User: What surface does this minibinder cover on its target, a bacterial EthD domain-containing protein?

Target: MVKAIYLIRRKSDLSTEDFHRYWRDVHGAIAARIPGLRRYVQCHAVTANGDQSEYDGAAEAWFDDMEAVRRAVASPEYAAARADEARFIDLDRTTLIFTEEVPILA

Starting binder: DDEDDEELRELIVENIALMIRFLLENGPDEDSIIRAVKKLIDAFLMVFLGDGDDREDYYELREEVFDELEEYFEDDPDLVEVIEKARRQ

Predicted complex (target, then binder):
């Protein structure tokens, strides 16, 4: 199982409140349609975004393997989700990694 | 396998093209669009190459994707210029 972690920052012209509301209430339904997505969780930052914080949240997405990820990114649902990101995400300052979870404390 | 990878690449290029057109219609300015296009392509390359163990394969695929995008938009020279600016980033 592969877990994608996508760290995002709000666009500079959005309030924190407007960013979290759009992500939860609008973008979430769009992203949830991506094929092969076994689980999808939005991690909204709960601490103040201090002077030096770079991220307002992280999206976590689970796929069976990297082949499933490649099929997902080739889908029109993925294209729609990525296009929608331009409405609320600072696309210059995102980070995406693909990981394998190793549980240490279950 | 090579045939499956080529088909998958074609689908990925078509999706990138769709996203570029959407960004042009809805983006705030050209510089932001160029940076967003570069980010999209880099993310697709990371996914397509998997664990990314051959740097030469990365740059070769990157050039192929940009070439295919310019061919896809060949009748729009202003858009081709945007794609070329993203390639140079």
């Amino acid at each position: 199982m592969v877990k994608a972690i996508y760290l995002i920052r709000r666009k500079s012209d959005l309030s924190t409140e407007d960013f979290h509301r759009y992500w939860r209430d609008v973008h979430g339904a769009i992203a949830a349609r991506i094929p092969g997505l076994r689980r999808y969780v939005q991690c909204h930052a709960v601490t103040a975004n201090g002077d030096q914080s770079e991220y307002d949240g992280a999206a976590e997405a689970w796929f069976d393997d990297m082949e499933a990820v490649r099929r997902a990114v080739a889908s029109p649902e993925y294209a729609a989700a990525r296009a929608d990101e331009a409405r609320f995400i600072d696309l210059d300052r995102t980070t995406l990694i693909f990981t394998e979870e190793v549980p240490i404390l279950a | 396998d090579d045939e499956d990878d080529e088909e998958l690449r074609e689908l990925i290029v078509e999706n990138i093209a769709l996203m570029i057109r959407f960004l042009l219609e809805n983006g705030p300015d050209e510089d932001s669009i160029i940076r967003a296009v570069k980010k999209l392509i880099d993310a697709f390359l990371m996914v397509f190459l998997g664990d990314g163990d051959d740097r030469e394969d990365y740059y070769e695929l990157r050039e192929e994707v940009f070439d295919e995008l310019e061919e896809y938009f060949e009748d729009d020279p202003d858009l081709v210029e945007v794609i070329e600016k993203a390639r140079r980033q």

Model: The site is mostly helical, with neighbouring loops and strand, and mixes small hydrophobic side chains with arginines. All structures and outcomes here are computed, not measured. The starting binder, our first parent, has no reliable pose.

User: Take binder methionine 19 to leucine, alanine 36 to threonine and valine 47 to phenylalanine, none with known contacts. Does predicted binding survive intact?

Model: No, it weakens. The pose stays uncertain, and no single mutation can be blamed.

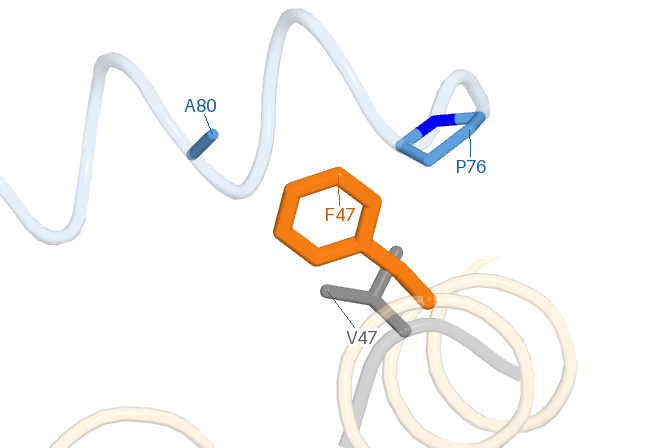
Valine 47 to phenylalanine near target Pro76 and Ala80, with the old binder overlaid on the new pose, the old side chain gray, the new orange and target residues blue. In every panel, a dashed line is a polar contact in that particular model; the text counts only contacts that most of the models share.

User: Binder Asn15 also lacks known contacts. Claim: with asparagine 15 to alanine, candidate and parent bind about equally. True or false?

Model: False; the candidate is predicted to bind worse. There is no dependable pose to explain why.

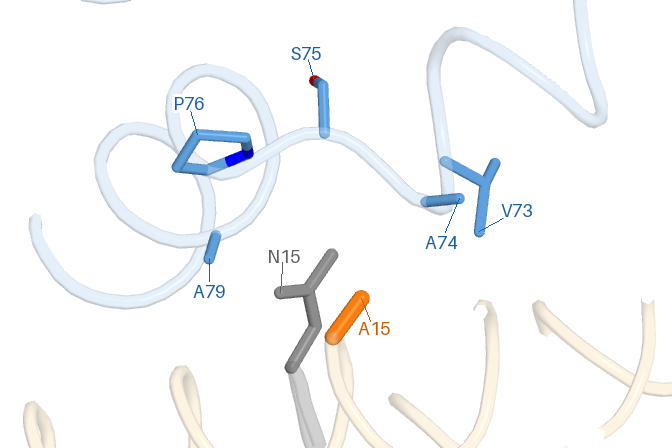
Asparagine 15 to alanine, with target Val73 through Pro76 and Ala79.

User: How does asparagine 15 to leucine stack up against the parent?

Model: Behind it in the prediction, again without a trustworthy pose. Both replacements remove an amide, so hydrogen bonding may matter here.

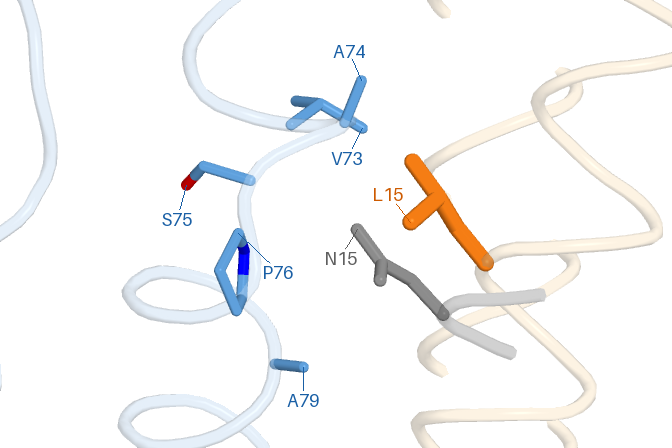
Asparagine 15 to leucine, with target Val73 through Pro76 and Ala79.

User: Does binding survive alanine 43 to threonine, at another position without established contacts, in the binder's second helix?

Model: Yes, and predicted binding improves greatly, making this the parent. Thr43 hydrogen-bonds to target Arg82, so its hydroxyl may help settle the pose.

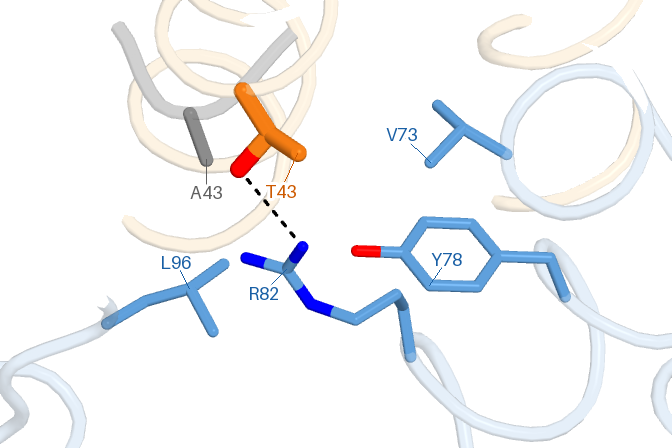
Alanine 43 to threonine, with target Val73, Tyr78, Arg82 and Leu96.

User: Leu23, in the binder's first helix, rests against target Ala83. Is it true that leucine 23 to arginine leaves binding about equal?

Model: False; modelled binding is worse. Arg23 hydrogen-bonds to the target's Arg82 backbone and meets Ala86, but binder Leu18 and Phe22 lose target Ala79. The long, charged side chain probably disturbs the helix's fit.

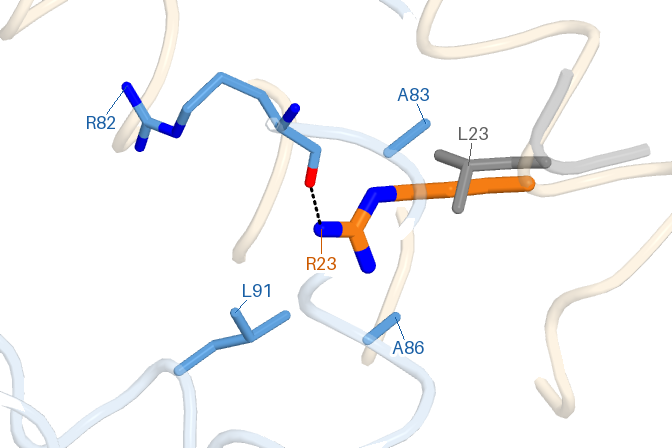
Leucine 23 to arginine, with target Arg82, Ala83, Ala86 and Leu91.

User: Binder Leu40, in the second helix, contacts target Tyr78. How does leucine 40 to methionine compare?

Model: It is predicted to come out ahead, and becomes the parent. Met40 keeps Tyr78 and adds target Arg82, probably because its flexible, unbranched chain reaches farther.

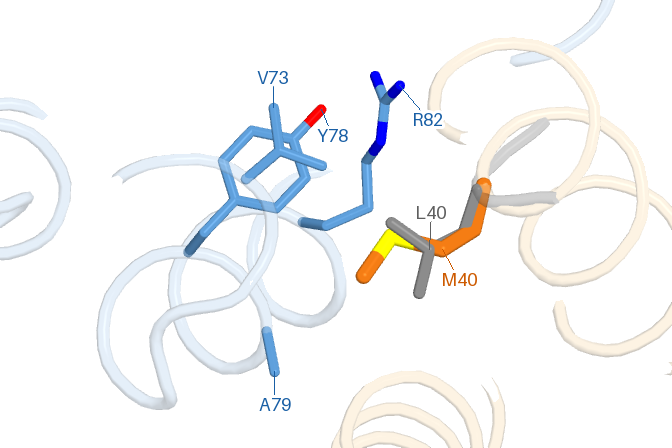
Leucine 40 to methionine, with target Val73, Tyr78, Ala79 and Arg82.

User: Pro28, in the binder's connecting loop, has no steady target contact. Does binding survive proline 28 to isoleucine?

Model: Yes, predicted binding is intact, though no better, so the parent stays. Ile28 only grazes target Ala86 and Arg87, while the first helix trades contacts without apparent benefit.

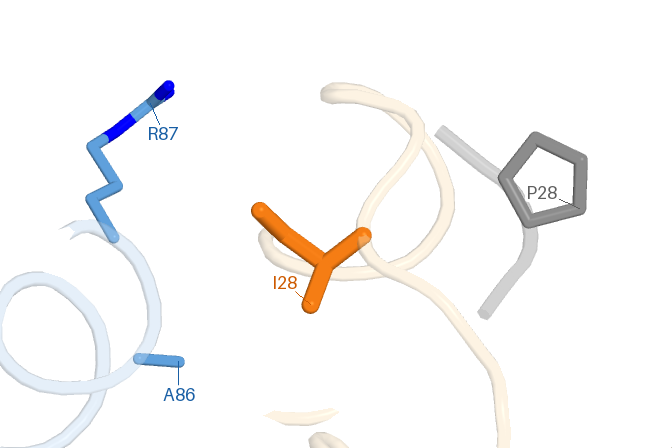
Proline 28 to isoleucine near target Ala86 and Arg87, with the old binder overlaid on the new pose.

User: Binder Phe48, in the second helix, lies against target Arg70. Claim: phenylalanine 48 to asparagine binds about as well as the parent. True?

Model: True, by prediction, and the parent stays. Asn48 still meets Arg70, suggesting that the ring is dispensable.

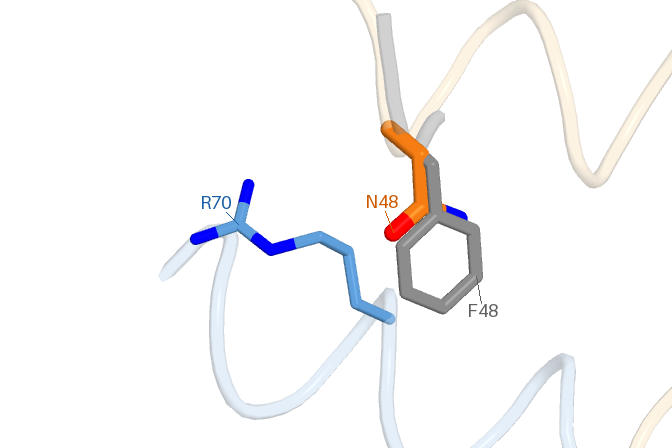
Phenylalanine 48 to asparagine, with target Arg70.

User: A helical turn earlier, binder Phe44 covers target Val73 and Ala74. Where does phenylalanine 44 to aspartate stand?

Model: Far behind in predicted binding. Asp44 merely brushes target Val73 and Tyr78, and binder Leu18 loses target Ala79. A short carboxylate probably leaves this nonpolar patch poorly covered.

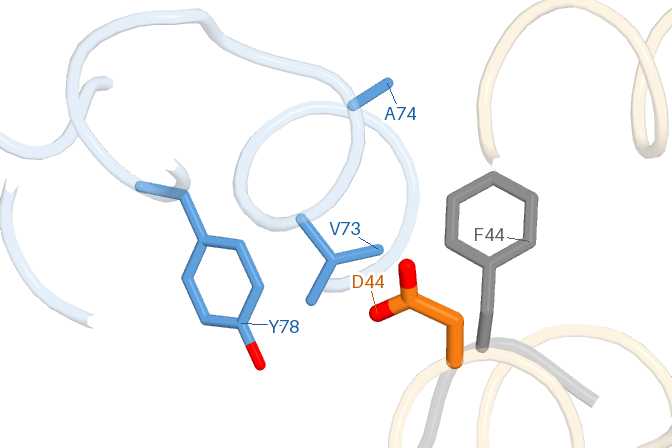
Phenylalanine 44 to aspartate, with target Val73, Ala74 and Tyr78.

User: Back to binder Leu23, against target Ala83. Does binding survive leucine 23 to alanine?

Model: Yes, and it is predicted to improve, giving a new parent. Ala23 hardly reaches Ala83, but the binder's Asn26 backbone now hydrogen-bonds to target Arg87, and binder Pro28 meets target Ala86 and Arg87. Less bulk may let this end settle closer. Binder Thr43 loses its bond to target Arg82, so that bond seems inessential by now.

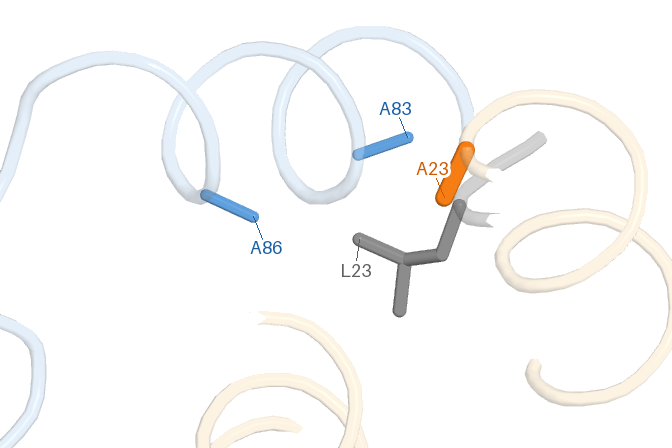
Leucine 23 to alanine, with target Ala83 and Ala86.

User: Consider binder aspartate 1 to serine, phenylalanine 22 to isoleucine and arginine 35 to isoleucine. Asp1 has no steady contact, Phe22 touches target Ala79 and Ala80, and Arg35 touches target Leu91 and salt-bridges to Asp92. About equal binding: true or false?

Model: False; the candidate is predicted to bind better, and all three carry forward. Ser1 stays free, Ile22 contacts target Ala80 and Ala83, and Ile35 keeps Leu91 and Asp92 without the salt bridge. Nonpolar fit may outweigh several lost polar contacts, but the credit cannot be divided.

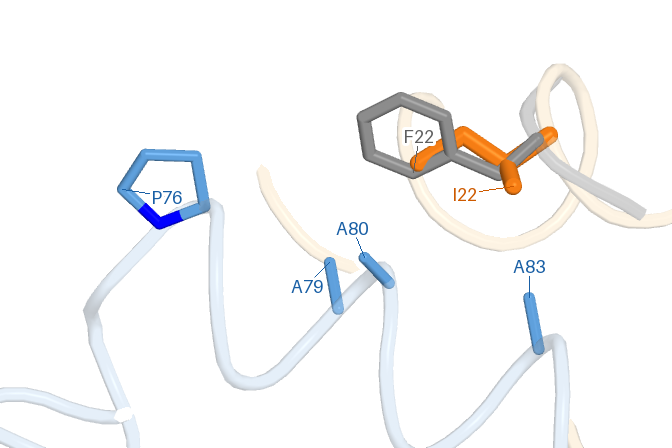
Phenylalanine 22 to isoleucine, with target Pro76, Ala79, Ala80 and Ala83.

User: Binder Val47 nestles against target Val69, Arg70 and Phe98, and its backbone hydrogen-bonds to Arg70. How does valine 47 to glutamate stack up?

Model: Far behind the parent, as modelled. Glu47 retains only Phe98, which binder Met46 loses. Despite the nearby arginine, this largely hydrophobic spot seems to reject a carboxylate.

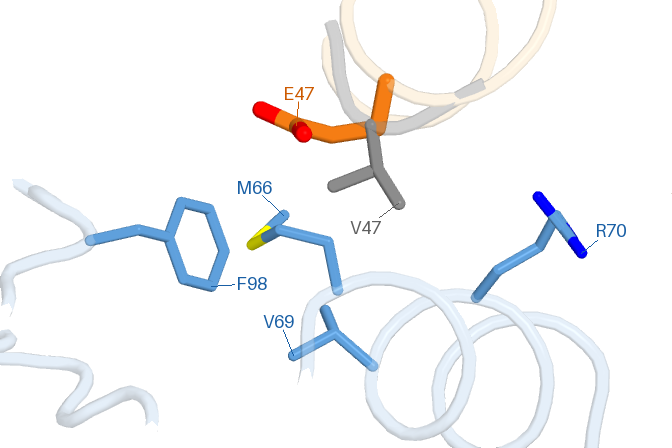
Valine 47 to glutamate, with target Met66, Val69, Arg70 and Phe98.

User: Binder Asn26 ends the first helix against target Arg87. Does binding survive asparagine 26 to glycine?

Model: Yes, intact in the prediction, and the parent stays. Gly26 hydrogen-bonds to Arg87 through its backbone, so a side chain appears optional.

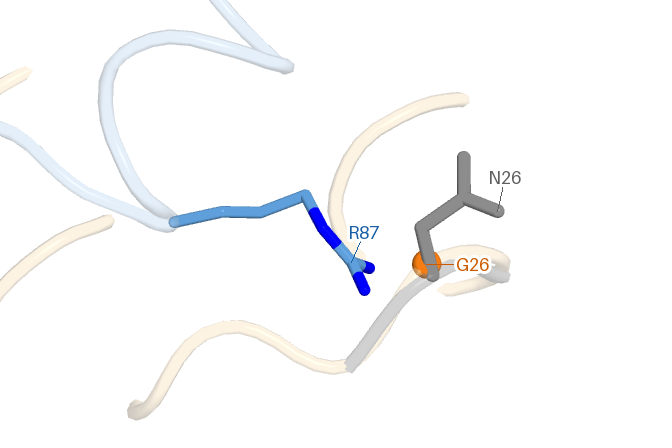
Asparagine 26 to glycine, with target Arg87.

User: Take binder alanine 23 to leucine, phenylalanine 44 to glutamate and phenylalanine 48 to alanine. The old residues touch target Ala83, Val73 with Ala74, and Arg70, respectively. Claim: binding is about equal. True or false?

Model: True, as computed, so the parent stays. Leu23 contacts Ala83, Glu44 keeps Val73, and Ala48 skims Arg70. Binder Pro28 loses its contacts, consistent with alanine letting that loop approach. Glutamate's extra methylene may cover Val73 better than aspartate can, but the accompanying mutations and different parent cloud that comparison.

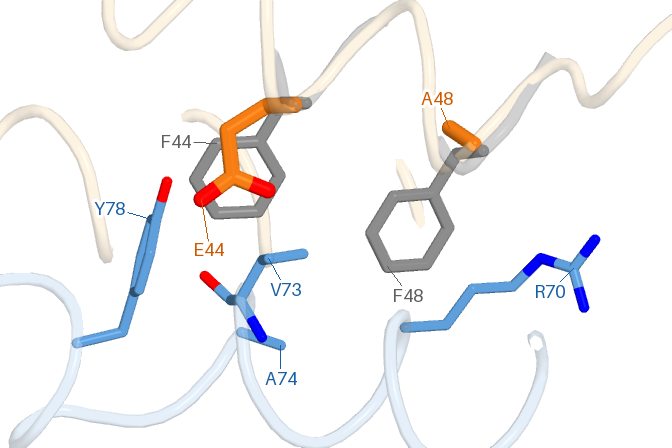
Phenylalanine 44 to glutamate and phenylalanine 48 to alanine, with target Arg70, Val73, Ala74 and Tyr78.

User: In the current parent, Pro28 touches target Ala86 and Arg87. How does proline 28 to isoleucine compare here?

Model: Roughly level in predicted binding, and it is not kept. Ile28 holds the same partners, while binder Ser32 loses target Lys11 and Ala86 and the Asn26 backbone gains a bond to target Arg87. These shifts may cancel.

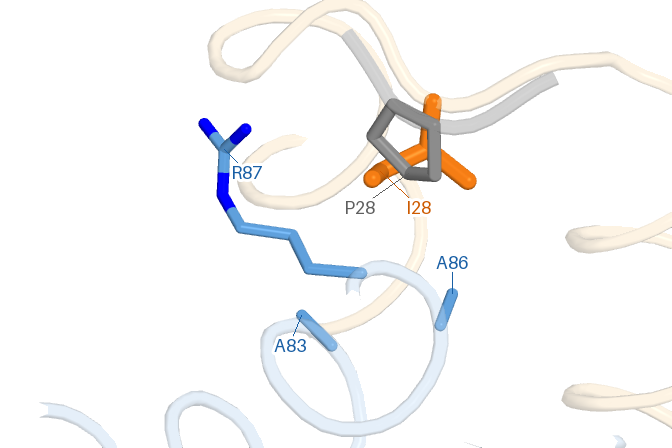
Proline 28 to isoleucine, with target Ala83, Ala86 and Arg87.

User: Binder Ile35 sits against target Leu91 and Asp92. Does binding survive isoleucine 35 to leucine?

Model: Yes, it is predicted intact, and the parent stays. Leu35 meets the same residues, suggesting that branching matters little beside this target loop.

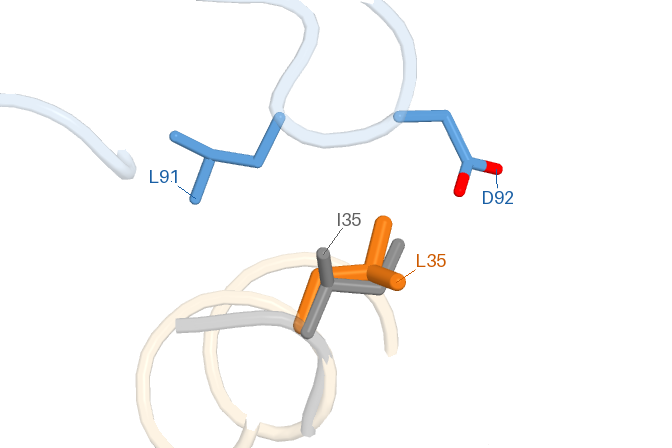
Isoleucine 35 to leucine, with target Leu91 and Asp92.

User: Which design is best overall?

Model: The parent carrying Ser1, Ile22, Ala23, Ile35, Met40 and Thr43. It has a confident modelled interface and is predicted to bind far better than the start.

Final binder: SDEDDEELRELIVENIALMIRIALENGPDEDSIIIAVKKMIDTFLMVFLGDGDDREDYYELREEVFDELEEYFEDDPDLVEVIEKARRQ

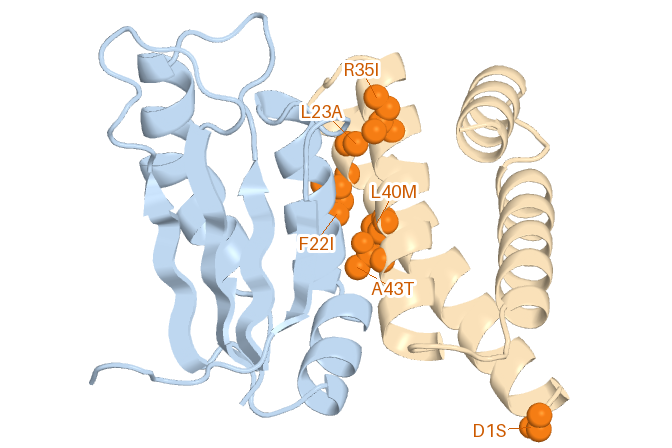
The final complex, with the target pale blue, the binder pale orange and side chains that differ from the start as orange spheres.

User: What does this target want from a binder?

Model: The predictions favor close, mostly nonpolar coverage. From the binder's first helix, Leu11, Leu18, Met19 and Ile22 cover the target's alanine-rich stretch from Ala74 to Ala83. Binder Asn15 hydrogen-bonds to the target's Ala74 backbone, and small alanine is favored at binder position 23.

On the binder's second helix, they favor methionine at 40 against target Tyr78 and Arg82, phenylalanine at 44 over target Val73, and valine at 47 against target Val69, Arg70 and Phe98. Threonine at 43 helps establish the pose, though it ends without a steady contact. At the edge, binder Asp29 and Ser32 offer polar partners to target Lys11. Binder position 35 accepts isoleucine or leucine, and 26, 28 and 48 tolerate the changes tried.

The predictions argue against alanine or leucine at binder position 15, arginine at 23, and above all aspartate at 44 or glutamate at 47.